Researcher: The target is a DUF659 domain-containing protein from aphids (Aphididae), possibly just one domain of it: MTKAARNLQSFYAKMIHLTCLAHGLHRVAEEIRSQFGNVDDLVANVKQVFRKCPYRIQTFRDEAPGLPLPPSPVITRWGTWLTAASYYCTNFETIKHVVESFYKRDAVAVKKSKQVFKLQQLQTNLIYIKSNFDCLSIAITRLQEQSILLSEGL

The starting design is a 75-residue minibinder: MSNEEYAEKFEEILQEFYDILEEDPDAEEFVEEFFDEFADFIKENGLKKGPENLMEEAFEVMEKFLEKYKEKKKQ

Predicted structure:
Amino acid sequence: MTKAARNLQSFYAKMIHLTCLAHGLHRVAEEIRSQFGNVDDLVANVKQVFRKCPYRIQTFRDEAPGLPLPPSPVITRWGTWLTAASYYCTNFETIKHVVESFYKRDAVAVKKSKQVFKLQQLQTNLIYIKSNFDCLSIAITRLQEQSILLSEGL
Amino acid sequence: MSNEEYAEKFEEILQEFYDILEEDPDAEEFVEEFFDEFADFIKENGLKKGPENLMEEAFEVMEKFLEKYKEKKKQ
Repeated sequence: MTKAARNLQSFYAKMIHLTCLAHGLHRVAEEIRSQFGNVDDLVANVKQVFRKCPYRIQTFRDEAPGLPLPPSPVITRWGTWLTAASYYCTNFETIKHVVESFYKRDAVAVKKSKQVFKLQQLQTNLIYIKSNFDCLSIAITRLQEQSILLSEGL
Repeated sequence: MSNEEYAEKFEEILQEFYDILEEDPDAEEFVEEFFDEFADFIKENGLKKGPENLMEEAFEVMEKFLEKYKEKKKQ
């Protein structure tokens, strides 16, 4: 067996192990998401307020300088929903203020996002998710960084 | 425990699963079963408990599950 073939086998074994862990972690994150429907609505709708809208993006940057735009979690990147929930927990009043400054008739996403901020226990649930599950997001990020470093050795 | 302390503990458990997967070709089903149990625990308890109790109980479940695997492999 050639040296190159042994290196490919080692790389594939590491990728299979990381995929197995990633599936498990994604399964857990999805269960958390399913129990917090009002937070899931927040994450889904507020990102749309700024999507492809330079005016609302500029308003956000003017009113919340230095704060990143609301995140768009990616289905294939485990833990990004938890990171988004943590973002909204930390920046709740700022994001609420910016979204409420837009007129509901400007876009369906603005109307829906204003409605989401009225949902009962939204901020309480954001605090609960951050307090209990931020550790999962931290660990997932560290594991992903470890995987990147290992792949660079090929 | 702080979030940083819980993250370190969870990271240790993930590292142990990675080591198991590397050494035991049959471990994939065990690791999948573990995460199914973890998801089931969150499903049953995630809205019932305060922050301090949920993750401590989750880690007790996880550690017992690892002990079960290690006892199986001794047989």

How does it sit?

Modeller: Its three helices cover a largely helical surface. The first two lie along the target's His17 to Phe36, the first also reaching Cys135 to Arg142, while a loop and the third helix meet the target's Tyr128 to Cys135. Much of the contact is hydrophobic, with salt bridges from binder Glu11 and Asp36 to target Arg142 and Arg27. All structures and binding effects here are computed, not measured, and may be mistaken.

Researcher: Binder Leu21 touches target His17, Cys20 and Leu21, and binder Leu54 touches target Asn132 and Phe133. How would leucine 21 to tyrosine, with leucine 54 to glycine, change the interaction?

Modeller: It is predicted to weaken it. Tyr21 keeps those neighbours but loses a backbone hydrogen bond to His17, and Gly54 only grazes Asn132. Glycine removes packing and tends to destabilize helices, though either mutation could be responsible.

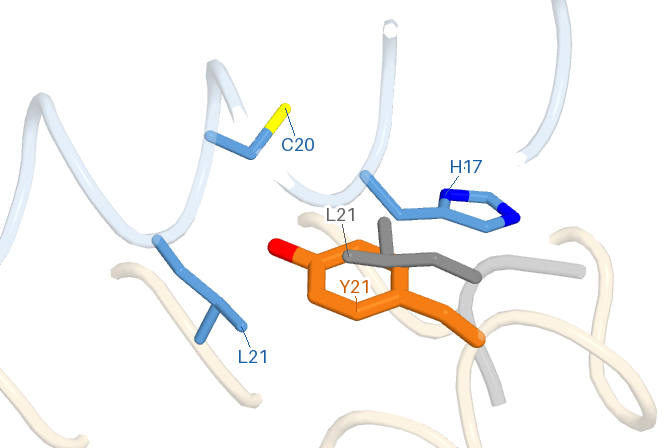
Leucine 21 to tyrosine beside target His17, Cys20 and Leu21, with the old side chain gray, the new one orange and target residues blue. Only one of the repeated predictions is pictured each time, with dashes for its possible hydrogen bonds; the text follows the consensus of the predictions, so the two can differ.

Researcher: Ala7 rests on target Cys135 and Ile138, and Glu8 brushes target Arg142. Is alanine 7 to threonine, with glutamate 8 to glutamine, beneficial, detrimental or neutral?

Modeller: Neutral, by prediction. Thr7 keeps the same partners and Gln8 has no lasting contact, suggesting that the glutamate contributes little.

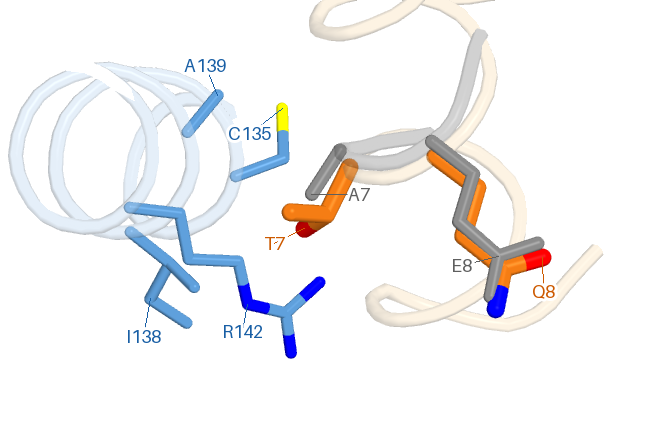
Alanine 7 to threonine and glutamate 8 to glutamine, near target Cys135, Ile138 and Arg142.

Researcher: Leu14 meets target Leu25, and Lys43 meets target Glu31. True or false: leucine 14 to valine, with lysine 43 to aspartate, strengthens binding.

Modeller: False; predicted binding gets much weaker, with no reliable bound arrangement. Valine may fall short of Leu25, and aspartate would put a negative charge beside Glu31.

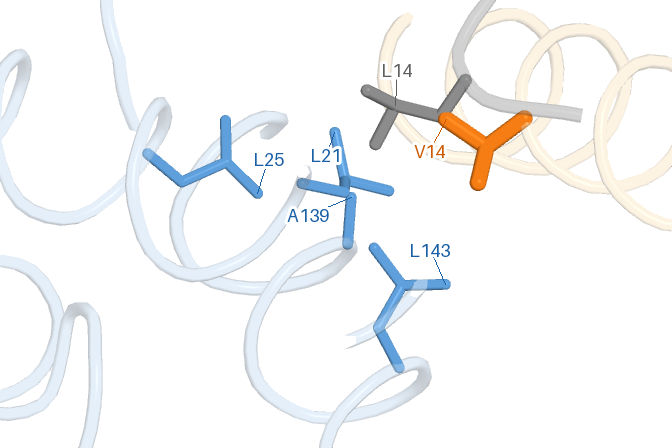
Leucine 14 to valine, near target Leu21, Leu25, Ala139 and Leu143.

Researcher: Val31 touches target Cys20, and Asp36 pairs with target Arg27. Would valine 31 to isoleucine, with aspartate 36 to histidine, be a step backward?

Modeller: No, the predictions suggest standing still. Ile31 stays on Cys20, while His36 lies against Arg27 and hydrogen-bonds to it, perhaps compensating for the salt bridge.

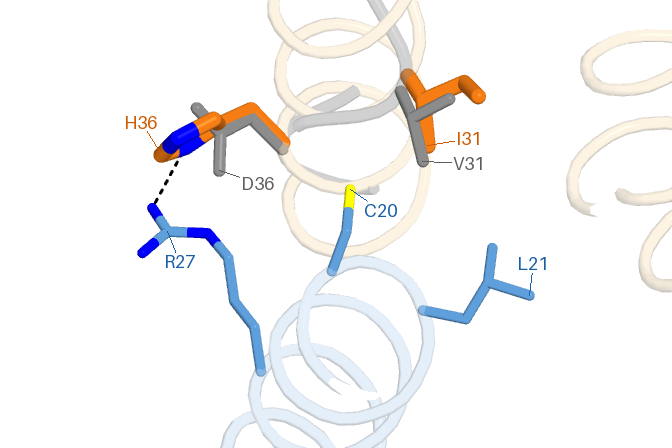
Valine 31 to isoleucine and aspartate 36 to histidine, near target Cys20 and Arg27.

Researcher: Tyr18 leans on target His17, and Glu28 on target Cys20. What would tyrosine 18 to tryptophan, with glutamate 28 to asparagine, do?

Modeller: It likely wouldn't change predicted binding. The larger ring adds target Leu18 and Leu21, but Asn28 only skims target Ile16 and Cys20, and binder Leu21 leaves Cys20. Gains and losses may cancel.

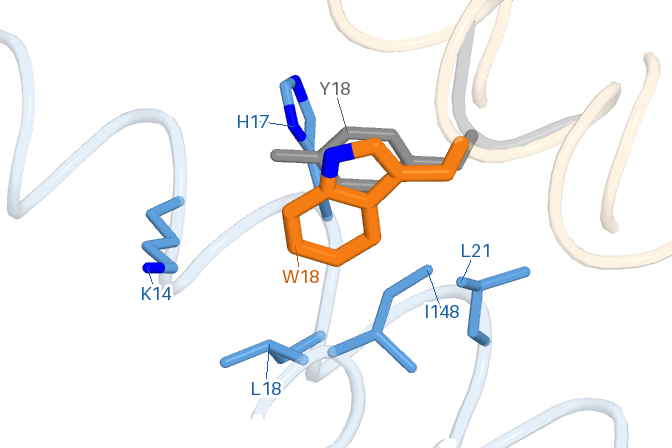
Tyrosine 18 to tryptophan, near target His17, Leu18 and Leu21.

Researcher: Phe10 sits against target Leu25, Leu136 and Ala139, while Glu22 hardly reaches target His17. Choose a label for phenylalanine 10 to serine, with glutamate 22 to tyrosine: beneficial, detrimental or neutral.

Modeller: Detrimental, as modelled. Tyr22 settles against His17, but Ser10 makes only glancing contact. A small polar side chain probably leaves that hydrophobic patch poorly covered.

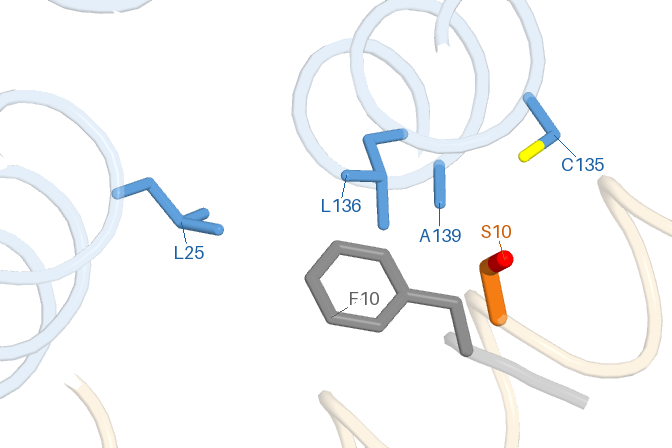
Phenylalanine 10 to serine, near target Leu25, Cys135, Leu136 and Ala139.

Researcher: Phe38 contacts target Val28 and Leu136, and Ala39 also meets Val28. True or false: phenylalanine 38 to lysine, with alanine 39 to leucine, improves binding.

Modeller: False; expected binding drops sharply, and the mutant finds no dependable position. Burying lysine's charge among hydrophobic residues is a plausible cause, though the leucine may contribute.

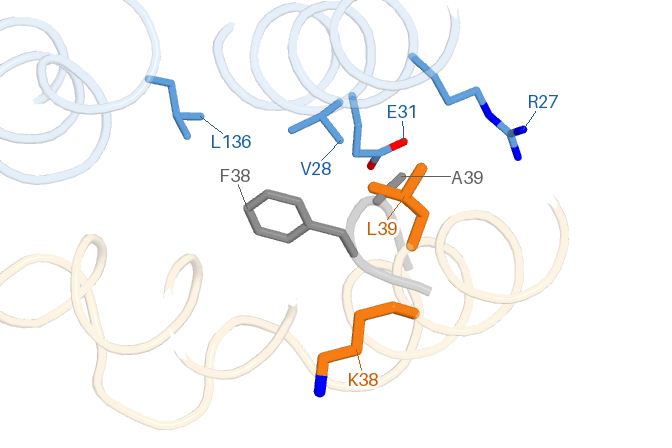
Alanine 39 to leucine and phenylalanine 38 to lysine, overlaid on the earlier pose near target Arg27, Val28, Glu31 and Leu136.

Researcher: Lys43 lies against target Glu31, and Pro51 against target Tyr128 and Ser131. Is lysine 43 to arginine, with proline 51 to aspartate, a setback?

Modeller: No, predicted binding holds about level. Arg43 forms a salt bridge with Glu31, and binder Glu4 gains one with target Arg142. Asp51 makes no steady contact and binder Lys49 loses its hydrogen bond to Tyr128, possibly offsetting that. The starting sequence remains the working design.

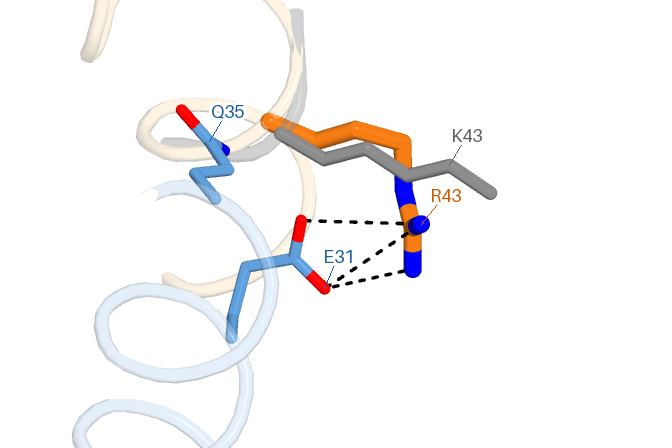
Lysine 43 to arginine, near target Glu31 and Gln35.

Researcher: Ala7 still touches target Cys135 and Ile138, and Phe10 target Leu25, Leu136 and Ala139. How would alanine 7 to asparagine, with phenylalanine 10 to leucine, affect binding?

Modeller: It should strengthen it, by prediction, and this becomes the working design. Asn7 keeps only Cys135, while Leu10 trades Leu25 for Cys135. Leucine may fit the patch better while staying hydrophobic, but several contacts disappear elsewhere, so the contacts don't clearly explain the gain.

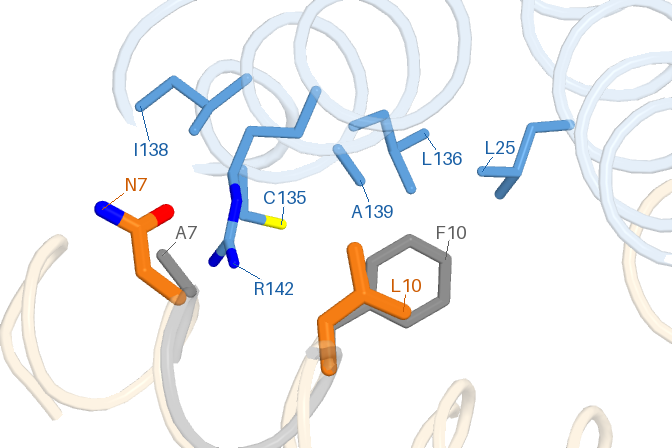
Phenylalanine 10 to leucine and alanine 7 to asparagine, near target Leu25, Cys135, Leu136, Ile138 and Ala139.

Researcher: Leu10 now meets target Cys135, Leu136 and Ala139, and Glu28 grazes target Cys20. Beneficial, detrimental or neutral: leucine 10 to glutamate, with glutamate 28 to aspartate?

Modeller: Strongly detrimental in the predictions, with no convincing complex. A charge on the hydrophobic patch seems a likelier cause than shortening a marginal side chain.

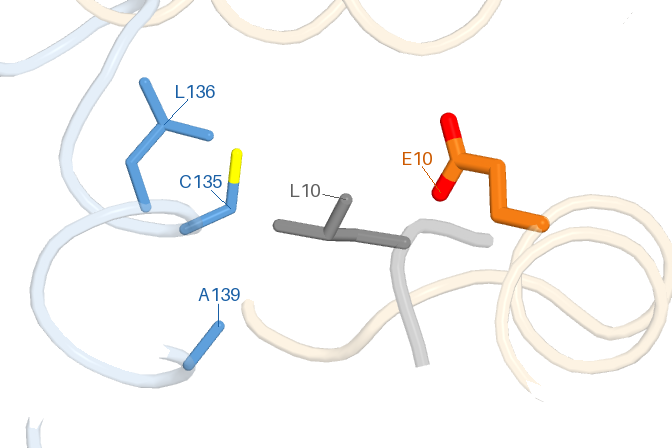
Leucine 10 to glutamate, overlaid on the earlier pose near target Cys135, Leu136 and Ala139.

Researcher: Leu14 touches target Leu25, and Ile42 target Glu31, Ile32 and Phe133. True or false: leucine 14 to arginine, with isoleucine 42 to tyrosine, tightens binding.

Modeller: False; modelled binding is far weaker, and the placement becomes uncertain. Arginine brings charge to a nonpolar contact, and tyrosine may be too bulky for isoleucine's space.

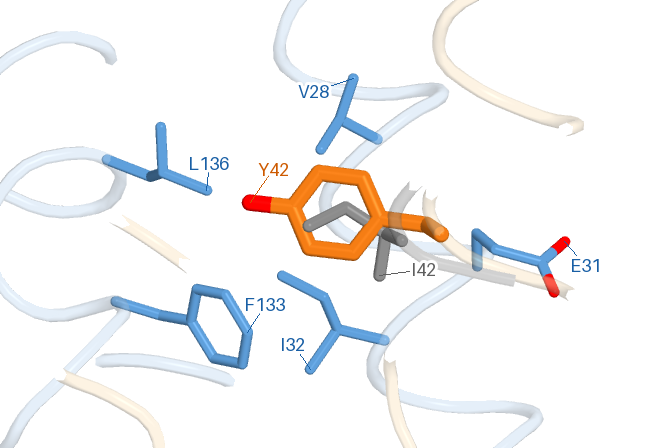
Isoleucine 42 to tyrosine, overlaid on the earlier pose near target Glu31, Ile32 and Phe133.

Researcher: Phe35 covers target Leu21, Gly24 and Leu25, and Ala39 touches target Val28. Would phenylalanine 35 to methionine, with alanine 39 to isoleucine, be a step backward?

Modeller: No, a predicted step forward, and both mutations join the working design. Met35 keeps Gly24 and Leu25, while Ile39 spans target Arg27, Val28 and Glu31. Isoleucine may fill space that alanine leaves open, and flexible methionine may suit the shallow surface at Gly24, but their contributions can't be separated.

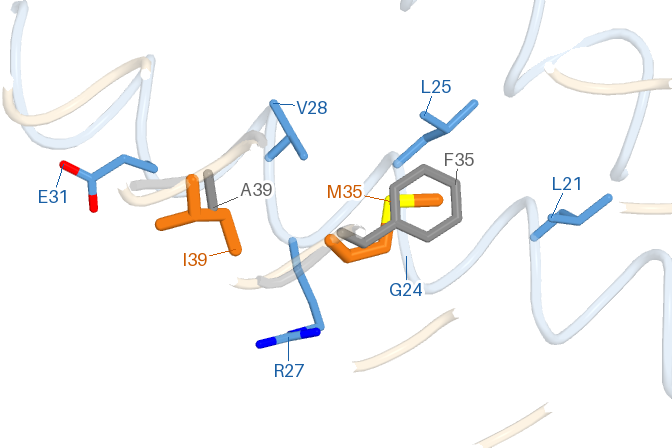
Phenylalanine 35 to methionine and alanine 39 to isoleucine, near target Gly24, Leu25, Arg27, Val28 and Glu31.

Researcher: Val31 rests on target Cys20, and Met35 on target Gly24 and Leu25. How would valine 31 to leucine, with methionine 35 to leucine, change things?

Modeller: It would greatly weaken predicted binding, leaving no trustworthy docking. Both positions stay hydrophobic, so shape may matter: leucine branches differently from valine or isoleucine and is less adaptable than methionine.

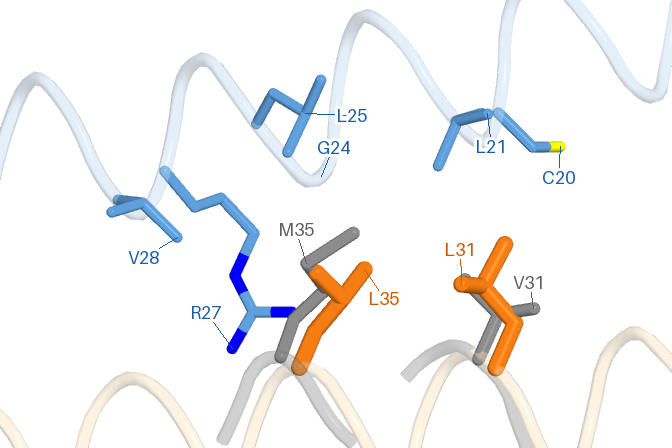
Methionine 35 to leucine and valine 31 to leucine, near target Cys20, Gly24 and Leu25.

Researcher: Phe38 meets target Val28 and Leu136, and Pro51 meets target Tyr128. Which label fits phenylalanine 38 to valine, with proline 51 to tryptophan: beneficial, detrimental or neutral?

Modeller: Severely detrimental, as computed, with no settled binding mode. Short, branched valine may support the helix poorly, or tryptophan may crowd the loop against the target.

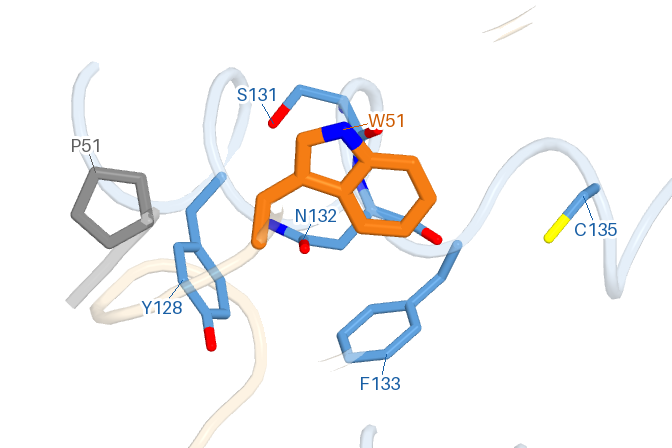
Proline 51 to tryptophan, overlaid on the earlier pose near target Tyr128, Ser131 and Asn132.

Researcher: Binder Leu21 contacts target His17, Cys20 and Leu21, and Leu47 contacts target Gln35 and Phe36. True or false: leucine 21 to tyrosine, with leucine 47 to phenylalanine, strengthens binding.

Modeller: False; predicted binding falls steeply, and no clear complex emerges. Both mutants carrying Tyr21 fare worse, casting suspicion on that ring, although Phe47 could also crowd its neighbours.

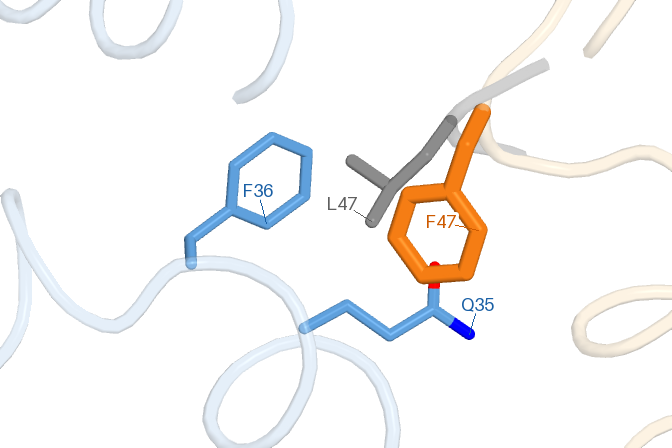
Leucine 47 to phenylalanine, overlaid on the earlier pose near target Gln35 and Phe36.

Researcher: Met35 lies on target Gly24 and Leu25, and Lys43 on target Glu31. Would methionine 35 to tyrosine, with lysine 43 to phenylalanine, set the binder back?

Modeller: Yes, expected binding worsens greatly, with no reliable placement. Phenylalanine fits at 35 in earlier designs, so a ring alone is an unlikely explanation. Tyrosine's hydroxyl or losing the positive charge beside Glu31 could matter.

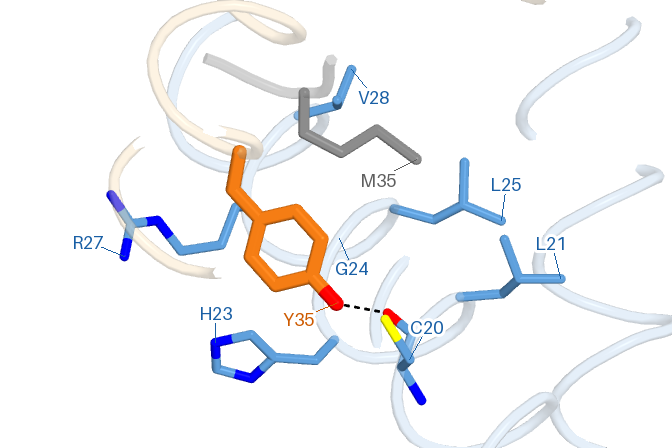
Methionine 35 to tyrosine, near target Leu21, Gly24 and Leu25.

Researcher: In the working design, Leu10 touches target Cys135 and Leu136, and Glu22 touches target His17. What would leucine 10 to arginine, with glutamate 22 to leucine, do?

Modeller: Predicted binding would weaken drastically, leaving the pose in doubt. Mutants with serine, glutamate or arginine at 10 all suffer, suggesting a need for hydrophobicity, though Leu22 also removes a polar partner for His17.

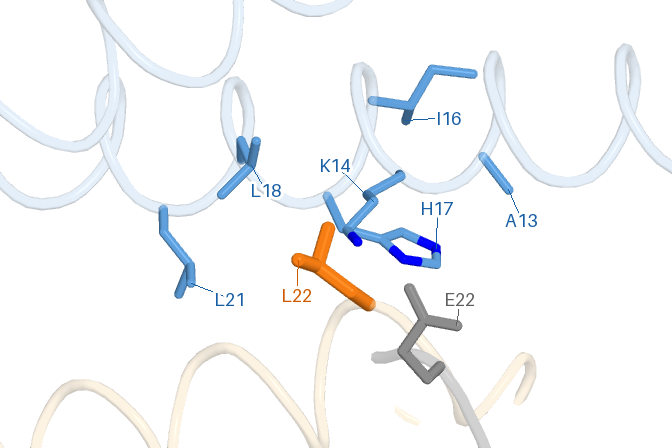
Glutamate 22 to leucine, overlaid on the earlier pose near target Lys14, His17 and Leu18.

Researcher: Tyr6 contacts target Cys135, and Lys43 target Glu31. Is tyrosine 6 to phenylalanine, with lysine 43 to tyrosine, beneficial, detrimental or neutral?

Modeller: Highly detrimental, by prediction, with no credible bound structure. Position 6 loses only a hydroxyl, whereas every mutant lacking a positive charge at 43 does badly, so I suspect the lysine's loss.

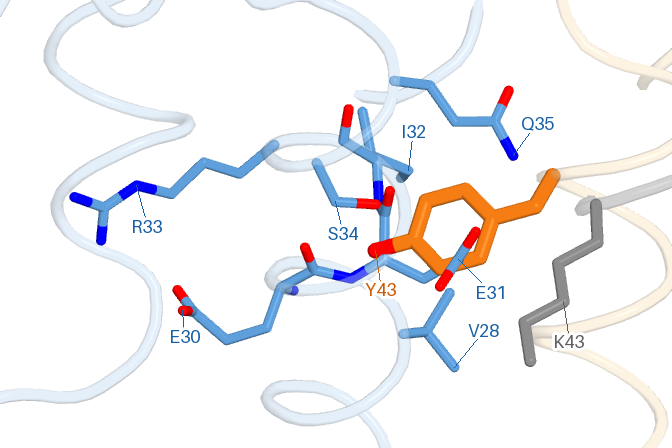
Lysine 43 to tyrosine, overlaid on the earlier pose near target Glu31 and Gln35.

Researcher: Phe38 touches target Val28 and Leu136, and Leu47 target Gln35 and Phe36. True or false: phenylalanine 38 to methionine, with leucine 47 to asparagine, strengthens binding.

Modeller: True, predicted binding improves, and both mutations are kept. Met38 only brushes Val28, Asn47 retains Phe36, and binder Ile42 regains target Ile32. Methionine, long and uncharged, may let the helix settle, and asparagine may suit the loop, but the contacts offer little explanation.

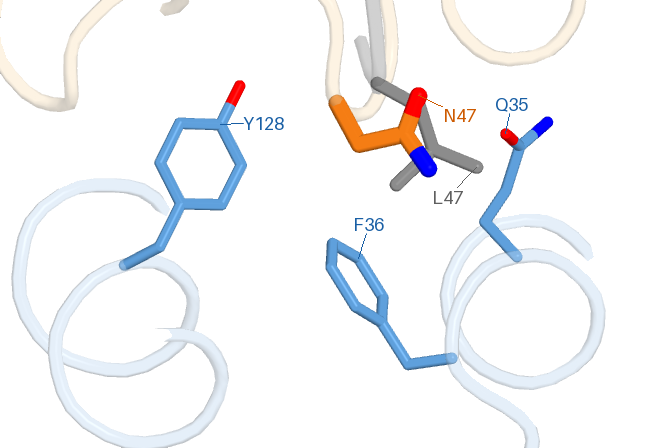
Leucine 47 to asparagine, near target Gln35, Phe36 and Tyr128.

Researcher: Which design is best overall?

Modeller: This last one, carrying Asn7, Leu10, Met35, Met38, Ile39 and Asn47. It is predicted to bind far better than the start, with a confidently modelled interface: MSNEEYNEKLEEILQEFYDILEEDPDAEEFVEEFMDEMIDFIKENGNKKGPENLMEEAFEVMEKFLEKYKEKKKQ

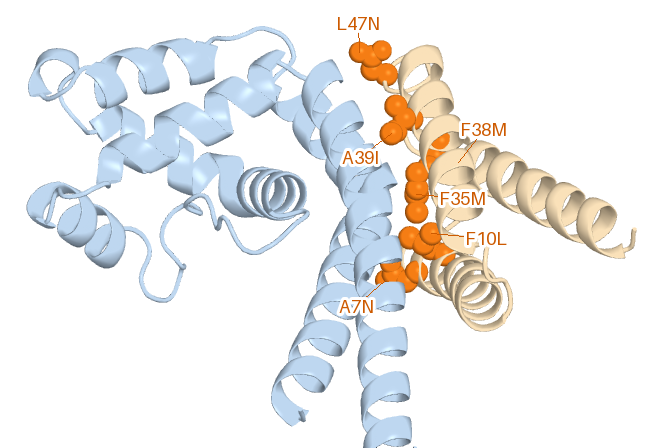
The final complex, with the target pale blue, the binder pale orange and side chains differing from the start as orange spheres.

Researcher: What does this target want from a binder?

Modeller: The predictions favor well-fitted hydrophobic side chains in the centre: binder Leu10 against target Cys135 and Ala139, Leu14 and Met35 against target Leu25, Ile39 over target Val28, and Ile42 against target Ile32 and Phe133. Binder Leu21 covers the target's His17 to Leu21, while Leu54 and Met55 meet target Asn132 and Phe133. Position 38 seems to want a long nonpolar side chain.

Around that centre, they favor lysine or arginine at binder position 43 beside target Glu31, and acidic or hydrogen-bonding partners for target Arg27 and Arg142. They disfavor charges at binder positions 10, 14 and 38, short side chains at 10, 14, 38 and 54, and added aromatic bulk at 21, 42, 43, 47 and 51. Even conservative swaps at 31 and 35 look risky. Because every mutant carries two mutations, each of these preferences remains an inference.